# Mutating a minibinder against a Speriolin C-terminal domain-containing protein from Euechinoidea

Target sequence: MASPDTIIFGEVAFQLERVVLSRVFRGGSKQLTGYTLSNMEKMIQSHYDNHERPMLGRQLDEIEGELHMCGWDRDYHPGLVAHLIKKFGTFPTNTKAKSAARKRGWTEPQALKEEVLWRIPKEYIHDMIIILDCFFYLSEKYNISLFTW

Starting binder: MRDDDDDDDRRERRRFLRKRLESAEKLYEKAKKAVKKLKEDGDGDGDDDDEDKLQKVKDFAEVLFDYIAELARRMRR

Computed backbone of the complex, before any changes:
């Protein structure tokens, strides 16, 4: 069972997944229940018709280019995100996540980066830097709040 | 349509590389200070907790050092 102190590792991965999915599927006609970073391309092909697929495909290509700039490996990191969410869990609600962030002083990207990287097991540090850099890039570009900023 | 789009993409990539490098350098400096402090505090104590803490911070600094070196190489392009 994940402790409250380690939930942030899964929550960061979860927040990045949510942002990427929202960018890929913006303007689309379907709910995103069950969508993951690993299955997005499959969902575009299986749940959307020829009218929507080109738009979603372009939005997927756009976001993957942006992630690649941050060091993202499209063949590896989606699976790692799923693993981190499963291993460390997520907060039950956005309200709980925001409350925890305020309590811990995670009020800006550098503070969150320090909290996460200082505490995460060694084997994840390199890839968590990439995940955090991806999220901070997208958050700034698209004005998306992770927690309280 | 010309190289203008490519130039804008290149500038965006370099600007973001610079932000990443600055952020990683701040973290690295904090990690180095923490290593120094833990060595000074732990020399007289020998606490297992302090030893594990020191090793964790050393590992973190090593990853940051390698990451900074990689970003610096990309910036020179």
């Amino acid at each position: 069972m994940a402790s409250p102190d380690t939930i942030i590792f899964g929550e960061v991965a979860f927040q990045l997944e949510r942002v990427v999915l929202s960018r890929v599927f913006r303007g689309g006609s379907k709910q995103l229940t069950g969508y993951t970073l690993s299955n997005m391309e499959k969902m575009i092909q299986s749940h959307y018709d020829n009218h929507e697929r080109p738009m979603l495909g372009r939005q997927l290509d756009e976001i993957e280019g942006e992630l690649h700039m941050c060091g993202w490996d499209r063949d590896y990191h989606p699976g790692l995100v799923a693993h981190l969410i499963k291993k460390f869990g997520t907060f039950p609600t956005n309200t709980k996540a925001k409350s925890a962030a305020r309590k811990r002083g995670w009020t800006e990207p550098q503070a969150l980066k320090e909290e996460v990287l200082w505490r995460i097991p060694k084997e994840y540090i390199h890839d968590m830097i990439i995940i955090l850099d991806c999220f901070f890039y997208l958050s700034e570009k698209y004005n998306i709040s992770l927690f309280t900023w | 349509m010309r190289d203008d789009d490519d130039d804008d993409d290149r500038r965006e990539r370099r600007r973001f590389l610079r932000k990443r490098l600055e952020s990683a350098e701040k973290l690295y400096e904090k990690a180095k200070k923490a290593v120094k402090k833990l060595k000074e505090d732990g020399d007289g104590d020998g606490d297992d907790d302090d030893e594990d803490k020191l090793q964790k911070v050393k590992d973190f600094a090593e990853v940051l050092f390698d990451y900074i070196a990689e970003l610096a190489r990309r910036m020179r392009r």

All structures and binding outcomes described here were computed rather than measured.

## 1. E70K

Glu70, in the binder's second helix, had no stable contact with the target. With E70K, predicted binding stayed about the same. Lysine found no partner either, which probably explains why reversing the charge mattered so little. The starting design remained the parent, the best design so far.

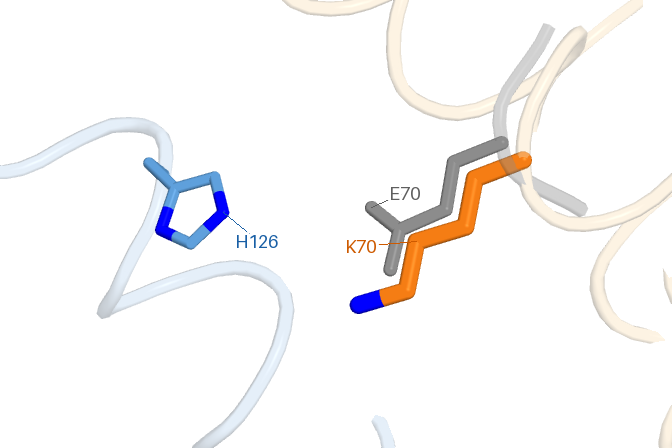
E70K near the target's His126, with the old side chain in gray, the new one in orange and target residues in blue. Throughout, dashed lines are the polar contacts of just the one model drawn; the discussion ignores those that don't recur across predictions.

## 2. L27F

Leu27, in the binder's first helix, lay against the target's Lys113 and Glu114. The L27F variant's predicted affinity sank far below the parent's. No reliable binding pose emerged, perhaps because the site could not accommodate a rigid ring in leucine's place.

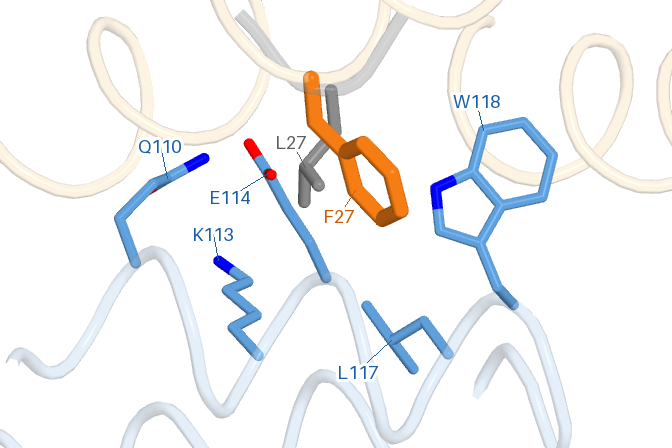
L27F beside target residues Lys113, Glu114, Leu117 and Trp118.

## 3. Y67F

Tyr67, in the second helix, rested on the target's Ile129 and hydrogen-bonded to Asp133. Y67F tightened the binder's predicted hold and became the parent. Phenylalanine kept Ile129 and added His126, although the hydrogen bond disappeared, as did one from the binder's Arg20 to the target's Met69 backbone. Without its hydroxyl, the ring may have settled better on this largely nonpolar patch.

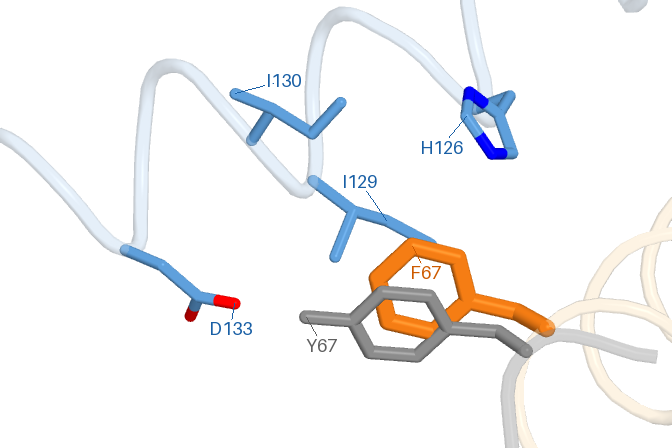
Y67F with the target's His126, Ile129, Ile130 and Asp133.

## 4. F16Y

Phe16, in the first helix, sat against the target's Cys70, Asp133 and Tyr137. Predicted affinity was higher with F16Y, which was carried forward. Tyrosine preserved the packing and added hydrogen bonds to the backbone of Asp133 and Tyr137, a plausible source of the gain. Nearby, the binder's Arg15 formed a salt bridge with the target's Glu140, while its Glu12 lost one with Lys141.

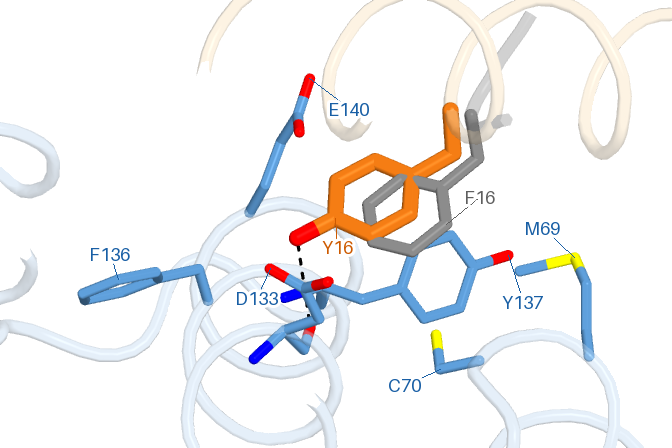
F16Y among target residues Cys70, Asp133, Phe136 and Tyr137.

## 5. D5L/D47G

Neither Asp5, in the binder's first helix, nor Asp47, in its loop, engaged the target consistently. D5L/D47G came out roughly level with the parent in predicted binding and was not kept. Both replacements also lacked lasting contacts, as expected for positions outside the interface.

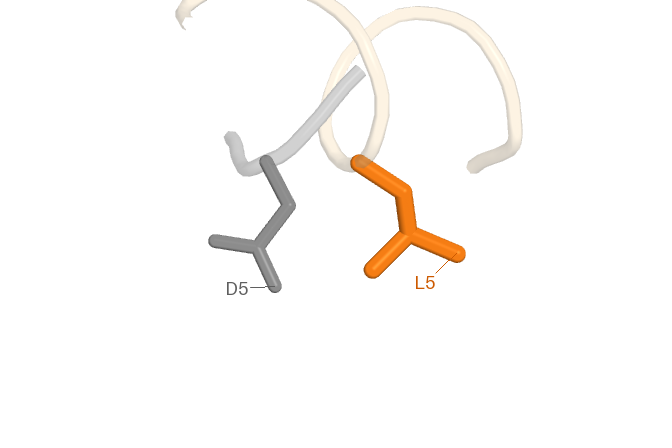
D5L, with the old binder laid onto the new pose and no target residue close enough to draw.

## 6. E12R/D59F

Glu12, in the first helix, touched and hydrogen-bonded to the target's Tyr137; Asp59, in the second, lay against Lys122 and formed a salt bridge with it. The modelled interface improved with E12R/D59F, making this the new parent.

Arg12 lay along Tyr137 and Lys141, and Phe59 against Lys122, so both mutations traded polar bonds for packing. The binder also gained a salt bridge from Asp9 to Lys141, contact between Tyr16 and Phe136, and a hydrogen bond from Lys56 to the Trp118 backbone. It lost Arg15's salt bridge and Ser23's backbone hydrogen bond to the target's Gln110. This candidate alone could not apportion the credit.

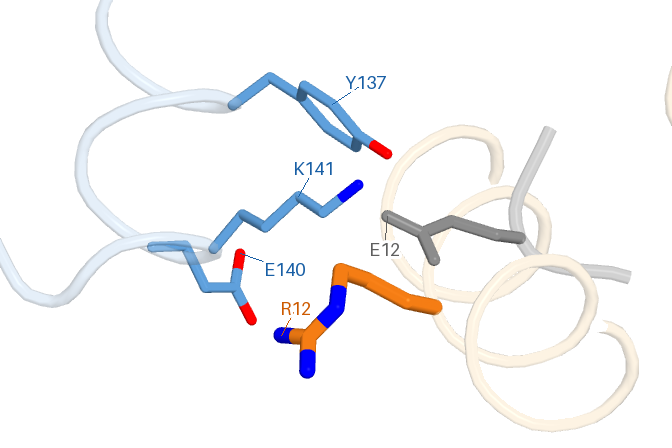
E12R beside the target's Tyr137, Glu140 and Lys141.

## 7. D5L/L27I

The binder's Asp5 had no regular partner, while Leu27 rested on the target's Lys113 and Glu114. With D5L/L27I, predicted binding weakened sharply, and no dependable pose was found. Since D5L had been tolerated in candidate 5, L27I was the likelier cause.

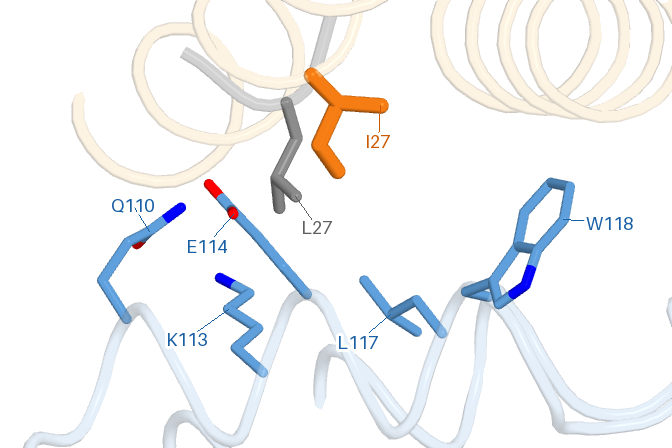
L27I with target residues Lys113, Glu114, Leu117 and Trp118.

## 8. D9L/A72E

Asp9, in the first helix, formed a salt bridge with the target's Lys141; Ala72, in the second, made no persistent contact. The D9L/A72E variant's computed affinity fell well below the parent's. Neither new residue engaged the target, and the binder's Phe67 lost His126 and Ile130, although Ser23 regained its backbone bond to Gln110. Losing the salt bridge may have hurt, but an effect of Glu72 could not be excluded.

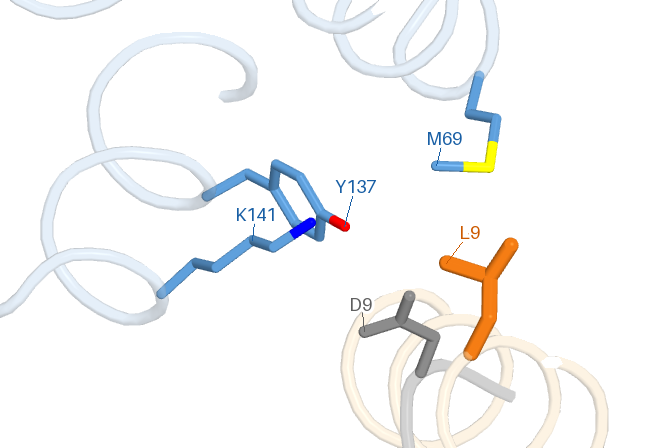
D9L near the target's Met69, Tyr137 and Lys141.

## 9. D5L/R20I

Asp5 again had no target partner. Arg20, in the first helix, lay against the target's Cys70 and Asp133, hydrogen-bonding to the backbone of the former and forming a salt bridge with the latter. D5L/R20I greatly loosened the predicted hold, leaving no trustworthy pose. Suspicion fell on R20I, because isoleucine can make neither polar interaction.

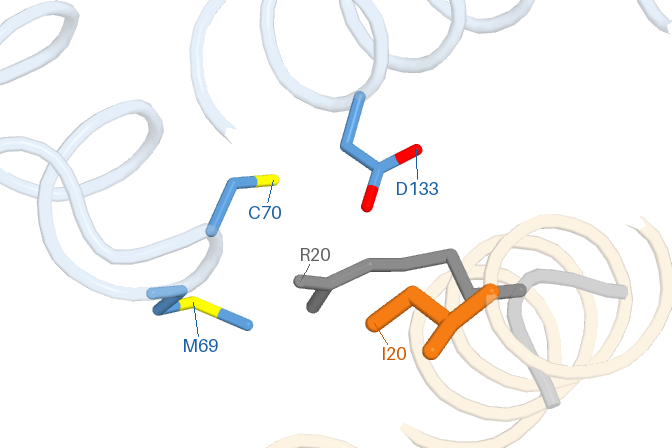
R20I laid onto the parent's pose, with the target's Met69, Cys70 and Asp133.

## 10. R20I

Here the binder's Arg20, linking the target's Cys70 and Asp133, was mutated alone. Predicted affinity was far lower with R20I, again without a reliable pose. This mutation was therefore enough to account for the previous result, and the site probably needed arginine's reach and charged tip.

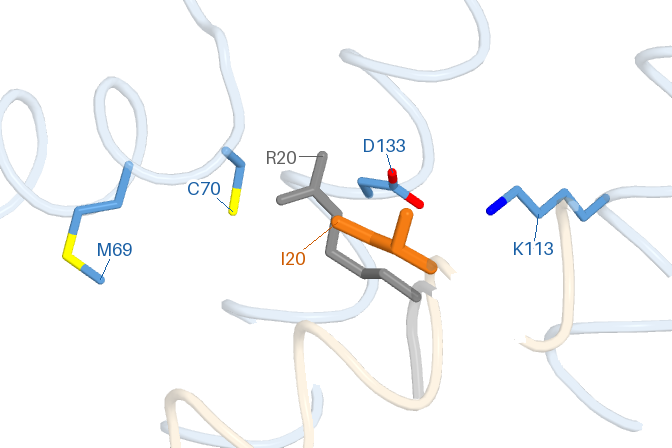
R20I placed on the parent's pose, near target residues Met69, Cys70, Lys113 and Asp133.

## 11. L27I

The binder's Leu27, against the target's Lys113 and Glu114, was also changed alone. L27I came out far behind the parent in predicted binding and gave no convincing pose. Isoleucine matches leucine in size but branches closer to the backbone. Taken with L27F, this suggested that the site depended on leucine's shape as well as its hydrophobicity.

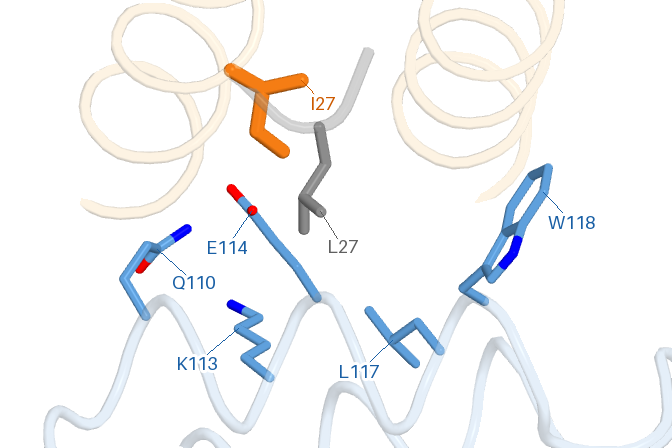
L27I facing the target's Lys113, Glu114, Leu117 and Trp118.

## 12. R12E

The binder's Arg12 lay along the target's Tyr137 and Lys141. With R12E, which restored the original residue while keeping Phe59, the modelled interface was much worse. Glutamate hydrogen-bonded to Tyr137 and formed a salt bridge with Lys141, but the binder lost Asp9's bridge to that lysine, Tyr16's contact with Phe136 and Phe67's with His126.

Arginine thus mattered in this parent, even beside a positively charged target residue. Its long side chain may have packed better while leaving Lys141 free for Asp9.

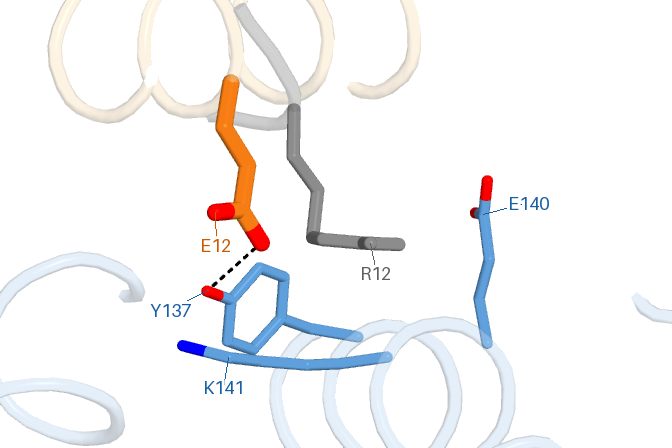
R12E with target residues Tyr137, Glu140 and Lys141.

## 13. F60W

Phe60, in the second helix, nestled against the target's Leu117, Trp118 and Ile125. With F60W, predicted binding weakened substantially. Tryptophan retained Leu117 and Ile125, but both it and the binder's Ala34 lost touch with Trp118. The larger ring probably disturbed an already snug hydrophobic cluster.

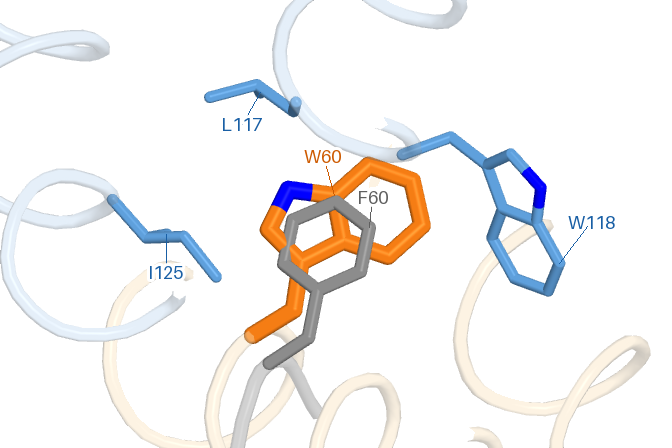
F60W among the target's Leu117, Trp118 and Ile125.

## 14. A24L

Ala24, in the first helix, had no sustained target contact. The A24L variant's predicted affinity dropped far below the parent's. Leucine only grazed the target's Lys113 and Ile129. The binder's Ser23 recovered its backbone bond to Gln110, but Arg12 lost its packing against Tyr137, and Tyr16 its hydrogen bond to that residue's backbone. The added bulk may have nudged the helix out of position.

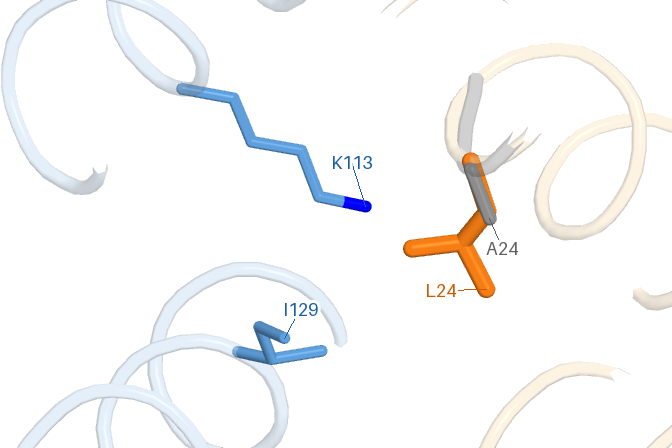
A24L near target residues Lys113 and Ile129.

## 15. R20K/A34V

In the first helix, Arg20 linked the target's Cys70 and Asp133, and Ala34 touched Trp118. R20K/A34V left the predicted hold much looser, with no credible pose. Lysine keeps the charge but lacks arginine's broad hydrogen-bonding group, while valine might have crowded Trp118. Either or both could have been responsible.

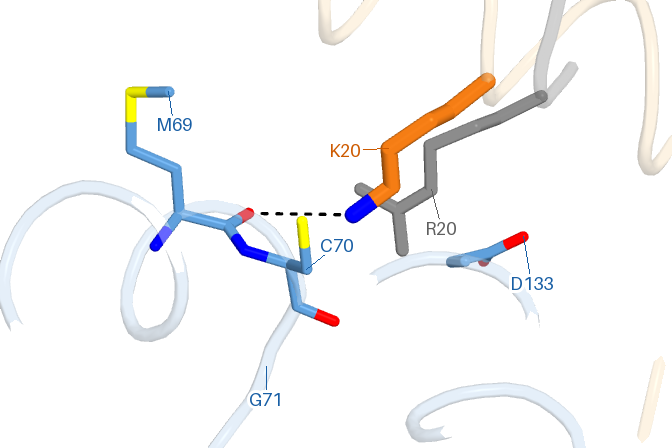
R20K beside the target's Met69, Cys70, Gly71 and Asp133.

## 16. Y16I

The binder's Tyr16 contacted the target's Cys70, Asp133, Phe136 and Tyr137, and hydrogen-bonded to the backbone of Asp133 and Tyr137. Predicted affinity was much lower with Y16I. Isoleucine touched only Met69 and Tyr137, and the binder's Asp9 and Arg12 lost their contacts too. With neither ring nor hydroxyl, it probably could not anchor this end of the helix.

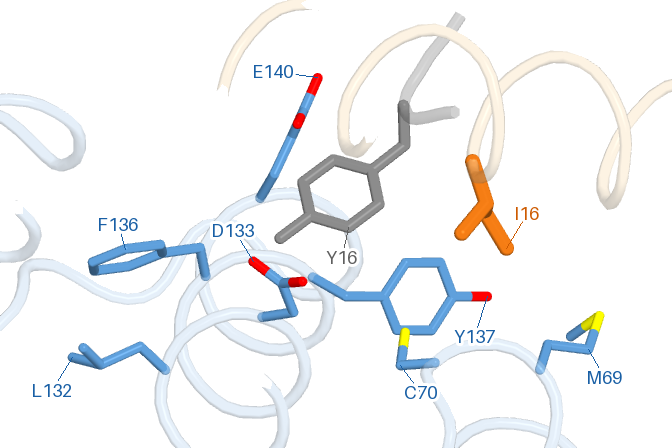
Y16I with target residues Met69, Cys70, Asp133, Phe136 and Tyr137.

## What the predictions favored

The best design was candidate 6, carrying E12R/F16Y/D59F/Y67F. It had a confidently modelled interface and far better predicted binding than the starting design.

Final binder: MRDDDDDDDRRRRRRYLRKRLESAEKLYEKAKKAVKKLKEDGDGDGDDDDEDKLQKVKFFAEVLFDFIAELARRMRR

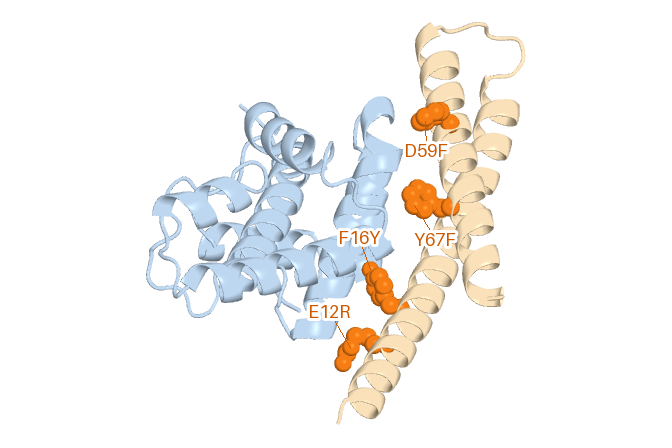
The final complex, with the target in pale blue, the binder in pale orange and side chains that differ from the start as orange spheres.

On the binder's first helix, the predictions favored tyrosine at 16, combining ring packing with hydrogen bonds to the target's backbone, and arginine at 20, spanning the target's Cys70 and Asp133. Arginine at 12 suited Tyr137 and Lys141, leucine at 27 fitted Lys113 and Glu114, and position 24 did better small. Salt bridges from the binder's Asp9, Lys19 and Lys30 to the target's Lys141, Glu140 and Glu114 accompanied these contacts, though none was tested in isolation.

On the second helix, they favored phenylalanine at 60, against the target's Leu117, Trp118 and Ile125, and at 67, against His126, Ile129 and Ile130. Phe59 lay against the target's Lys122, but its own benefit was not established.

The predictions argued against extra bulk at binder positions 24, 27 and 60, isoleucine at 16, 20 or 27, and a return to glutamate at 12. Mutations away from the interface, at 5, 47 and 70, offered no clear gain.